# Mutating a minibinder against an oyster fucolectin-domain protein

The target is a fucolectin tachylectin-4 pentraxin-1 domain-containing protein from Ostreidae.

Target sequence: MIMRFLTLIYFCLGHANVILSNADLKNVAYAKSVTLSSEFNTDRTFPGSKAVNGFLSDFAHTATEKYPWLRIDLGANYQVHEIEVFARSDCCDYQLHDLDVRVGHSINNLRLCGHFTGHTTVGGRIPVWCPQNVTGRYVQIQIVAGTSNVLSPAEVLVWGVHVN

Starting binder: MKVIKEFKIDDDKKLVVIIEQDEKGKSKIEAALVNIETGEAKNKKVVKVKKKVDVDNIESYARRGYVVLPLEDENGKYIYDLYILLI

All structures and outcomes here are computed predictions, and none has been measured in the laboratory.

## Y66E

The binder's Tyr66 hydrogen-bonds to target Glu84 and Arg125 and packs against Glu84, Phe86 and Leu157. Could you estimate whether Y66E strengthens, weakens or preserves binding?

Prediction: It weakens binding, and the starting design remains the incumbent. The mutant cannot be placed reliably on the target. Glutamate probably sacrifices the ring's packing while bringing negative charge close to target Glu84.

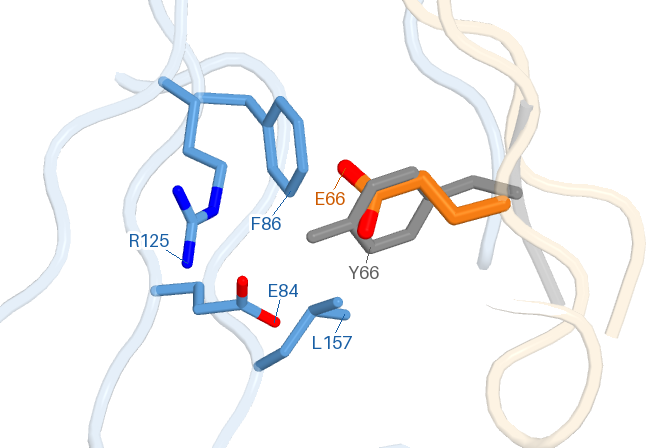
Y66E overlaid on the earlier pose, with the old side chain gray, the new one orange, and target Glu84, Phe86, Arg125 and Leu157 blue. Only one of the repeated predictions is pictured each time, with dashes for its possible hydrogen bonds; the text counts only contacts that most of the models share.

## Y83D

The binder's Tyr83 rests against target Phe86, Gly124 and Arg125. Is Y83D a gain-of-affinity substitution?

Prediction: No, affinity falls sharply, and no dependable binding arrangement emerges. A short, charged aspartate is unlikely to cover the surface that the aromatic ring did.

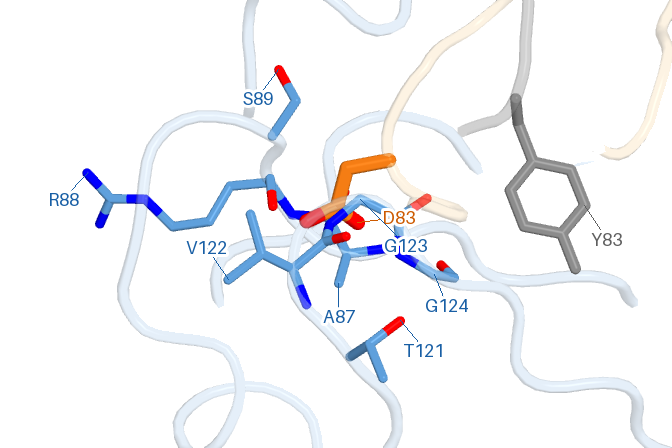
Y83D overlaid on the earlier pose, near target Thr121, Val122, Gly123 and Gly124.

## I84W

The binder's Ile84 makes no consistent contact with the target. Does I84W do anything to binding at all?

Prediction: Yes, it weakens it greatly, leaving the binder's position uncertain. Lost contacts cannot explain this, though a bulky tryptophan might disturb the strand carrying binder Tyr83 and Leu85.

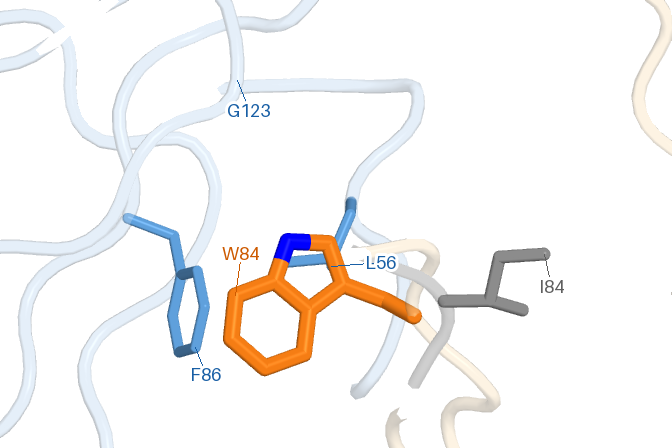
I84W overlaid on the earlier pose, near target Leu56, Phe86 and Gly123.

## R64L/Y83E

The binder's Arg64, in a loop, forms salt bridges with target Glu82 and Glu84 and leans on Trp159, close to the like-charged Arg125. Binder Tyr83 covers target Phe86, Gly124 and Arg125. Does R64L/Y83E lose or gain affinity relative to the incumbent?

Prediction: It loses a great deal, with no convincing fit to the target. Leucine cannot form salt bridges and glutamate lacks a ring, so either mutation could be responsible.

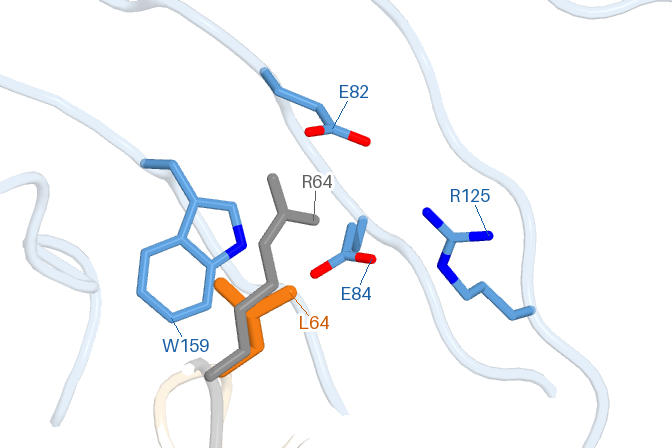
R64L overlaid on the earlier pose, with target Glu82, Glu84, Arg125 and Trp159.

## Y66P/L85N

The binder's Tyr66 hydrogen-bonds to target Glu84 and Arg125, while its Leu85 nestles against target Gly54, Leu56 and Glu155. How would Y66P/L85N change engagement with the target?

Prediction: It weakens engagement severely, and the complex is poorly defined. Proline may disrupt its strand and asparagine gives up nonpolar packing, but their effects cannot be separated.

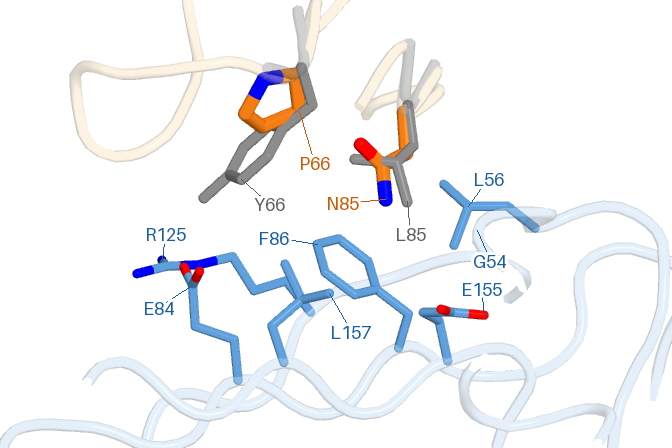
Y66P/L85N overlaid on the earlier pose, with target Gly54, Leu56, Glu84, Phe86 and Arg125.

## K45R/R64M

The binder's Lys45 lies against target Phe55, and its Arg64 pairs with target Glu82 and Glu84. What is your best estimate: does K45R/R64M strengthen, weaken or preserve binding?

Prediction: It weakens binding greatly, and no trustworthy placement is found. Methionine removes the charge behind the salt bridges, a plausible cause, although this mutant alone cannot assign the loss.

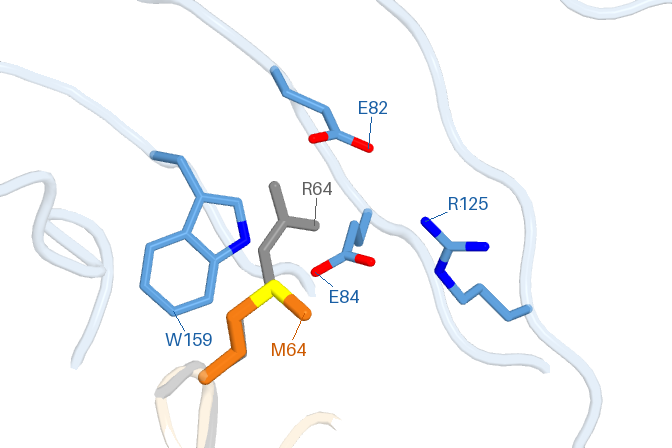
R64M overlaid on the earlier pose, with target Glu82, Glu84, Arg125 and Trp159.

## Y66F

The binder's Tyr66 combines packing on target Phe86 and Leu157 with hydrogen bonds to Glu84 and Arg125. Is Y66F a gain-of-affinity substitution?

Prediction: No, it reduces affinity steeply, and the docking becomes unreliable. Phenylalanine lacks only the hydroxyl, which suggests that the hydrogen bonds matter and a ring alone is insufficient.

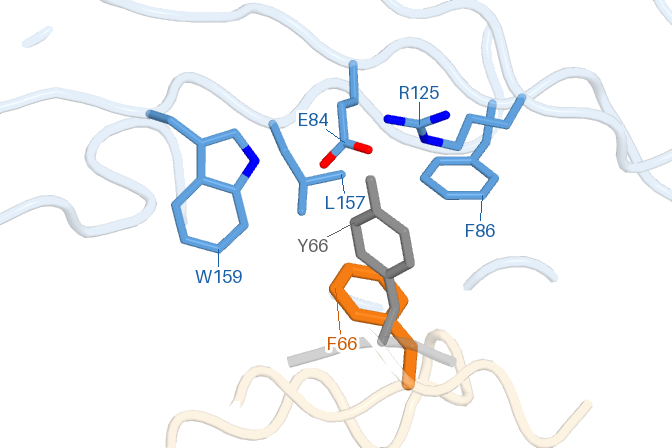
Y66F with target Glu84, Phe86, Arg125, Leu157 and Trp159.

## K45E/Y66M

The binder's Lys45 touches target Phe55, and its Tyr66 links target Glu84 and Arg125. Does K45E/Y66M affect binding at all?

Prediction: Yes, it weakens it greatly, with no well-supported arrangement. Methionine cannot reproduce tyrosine's hydrogen bonding, which may suffice to explain the loss. The share due to the charge reversal is unknown.

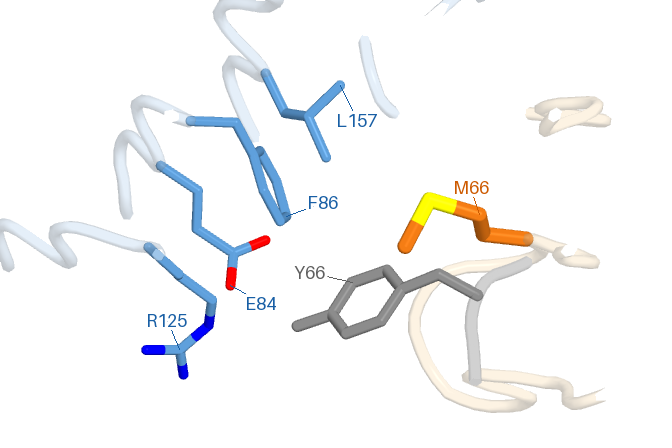
Y66M with target Glu84, Phe86, Arg125 and Leu157.

## K45R

The binder's Lys45 sits on a strand and contacts target Phe55. Could you tell me whether K45R alone loses or gains affinity relative to the incumbent?

Prediction: It gains a great deal and becomes the incumbent. Arg45 keeps the Phe55 contact and adds a hydrogen bond to the backbone of target Gly54. Arginine's longer reach and flat guanidinium group probably allow both at once. This also points to R64M as the cause of the loss in K45R/R64M.

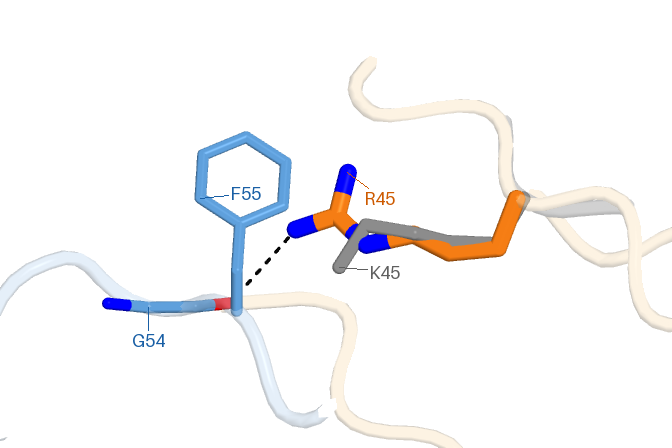
K45R with target Gly54 and Phe55.

## Y83N

In the incumbent, which now carries K45R, Tyr83 lies on target Phe86, Gly124 and Arg125. How would Y83N change engagement?

Prediction: It weakens engagement considerably. The binder shifts, and Asn83 still touches target Phe86 and hydrogen-bonds to the Gly123 backbone, but loses Gly124 and Arg125. The new bond apparently cannot replace the ring's broad packing.

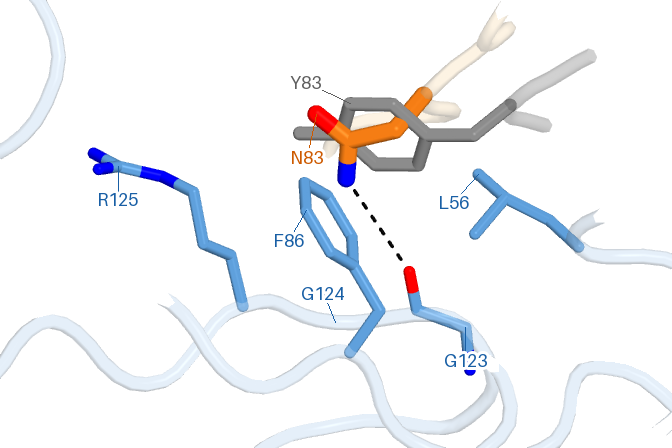
Y83N with target Leu56, Phe86, Gly123, Gly124 and Arg125.

## R45I/Y80R

The binder's Arg45 engages target Gly54 and Phe55, and its Tyr80 rests on target Thr121. Would you expect R45I/Y80R to strengthen, weaken or preserve binding?

Prediction: It roughly preserves binding, and the incumbent stays. The binder moves, Ile45 makes no lasting target contact, and Arg80 still meets Thr121. A gain at position 80 might offset a loss at 45, but neither mutation is isolated.

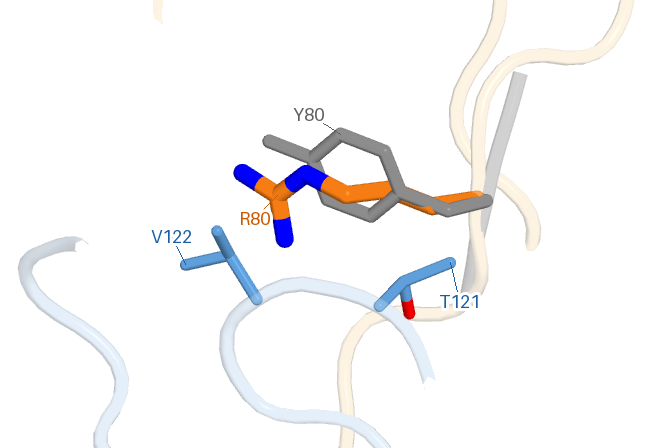
Y80R with target Thr121 and Val122, the old binder overlaid on the new pose.

## R64D

The binder's Arg64 pairs with target Glu82 and Glu84 and lies against Trp159. Is R64D a gain-of-affinity substitution?

Prediction: No, affinity drops sharply, and the binder finds no clear seat. Aspartate likely turns attraction to the target's glutamates into repulsion, which the nearby target Arg125 does not appear to offset.

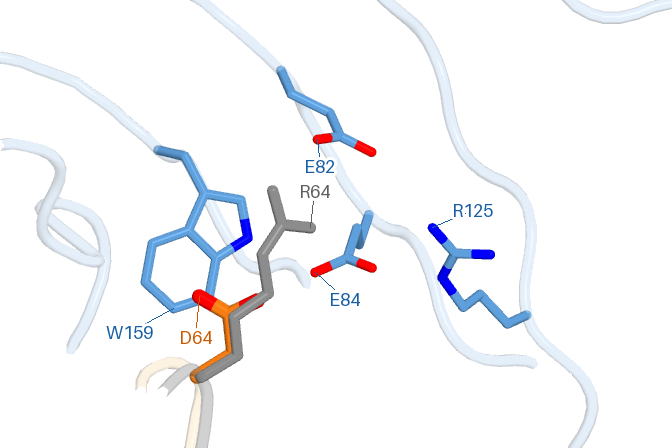
R64D overlaid on the earlier pose, with target Glu82, Glu84, Arg125 and Trp159.

## Y61H/Y80R

The binder's Tyr61 has no persistent target contact, while its Tyr80 touches target Thr121. Does Y61H/Y80R do anything to binding?

Prediction: Yes, it strengthens it, and both mutations join K45R in the incumbent. His61 likewise makes no stable contact, and Arg80 keeps the packing on Thr121. The contacts do not explain the gain, and neither mutation can be credited alone.

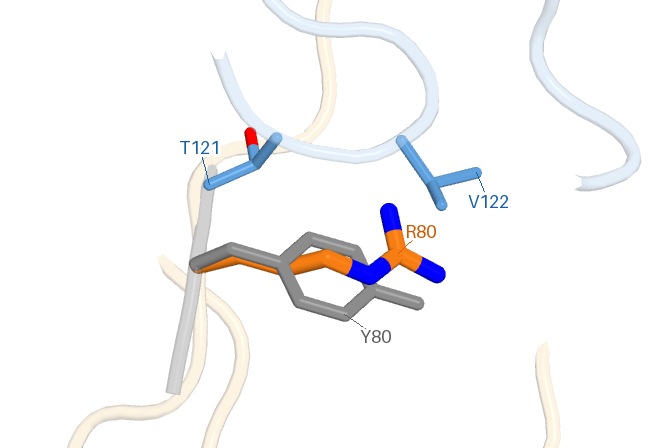
Y80R with target Thr121 and Val122.

## R64Q/I84E

The binder's Arg64 forms its salt bridges with target Glu82 and Glu84, and binder Ile84 now just grazes target Leu56. Does R64Q/I84E lose or gain affinity relative to the incumbent?

Prediction: It loses heavily, and its placement is doubtful. Glutamine is polar but uncharged, so lost salt bridges are a likely cause, as with the other Arg64 replacements. The new charge at binder position 84 may contribute too.

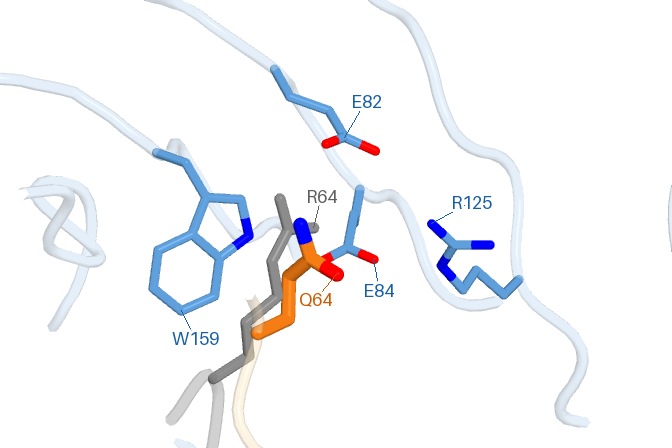
R64Q overlaid on the earlier pose, with target Glu82, Glu84, Arg125 and Trp159.

## N57D/V68K

Neither the binder's Asn57, in a loop, nor its Val68, on a strand, regularly touches the target. How would N57D/V68K change engagement?

Prediction: It weakens engagement greatly, leaving no credible model of the complex. Direct contacts offer no explanation, though the added charges might unsettle the binder's own fold.

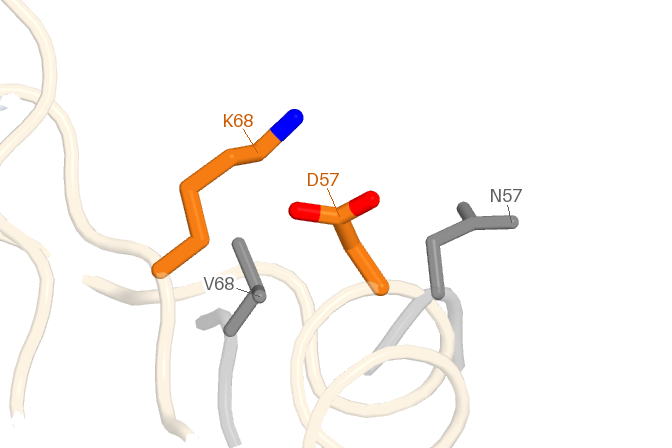
N57D/V68K overlaid on the earlier pose, with no target residue near enough to draw.

## What the predictions favor

The best design is K45R/Y61H/Y80R, which has a confidently modelled interface and is predicted to bind far better than the start.

Final binder: MKVIKEFKIDDDKKLVVIIEQDEKGKSKIEAALVNIETGEAKNKRVVKVKKKVDVDNIESHARRGYVVLPLEDENGKYIRDLYILLI

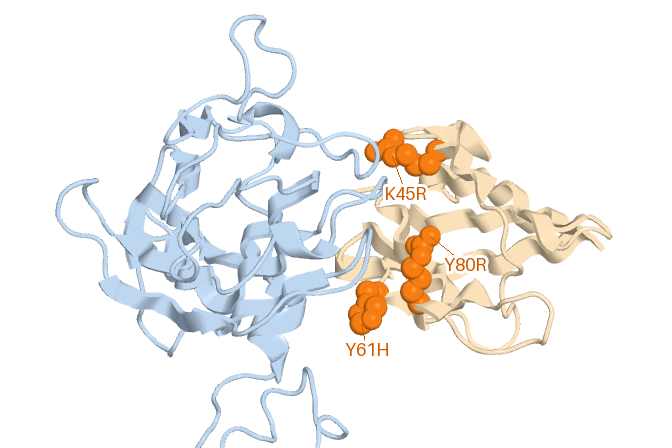
The final complex, with the target pale blue, the binder pale orange and the mutated side chains as orange spheres.

On the target's strands, the predictions favor a long, positive side chain at binder position 64, facing Glu82, Glu84 and Trp159. Position 66 appears to need tyrosine, with its ring on target Phe86 and Leu157 and its hydroxyl available to Glu84 and Arg125. Position 83 favors a broad ring across target Phe86, Gly124 and Arg125.

At the target's loops, arginine is favored at binder position 45, where it reaches both Phe55 and the Gly54 backbone. Binder Arg80 suits target Thr121, though its predicted gain appears only together with His61. Nonpolar residues complete the interface: binder Leu85 against target Gly54, Leu56, Glu155 and Leu157, and binder Ile87 against target Tyr30. Their individual contributions are untested.

The predictions argue against removing the positive charge at binder position 64, dropping the hydroxyl at 66, or putting small polar or acidic residues at 83. They also urge caution with bulk or charge at positions that have little target contact, since I84W and N57D/V68K both bring large predicted losses.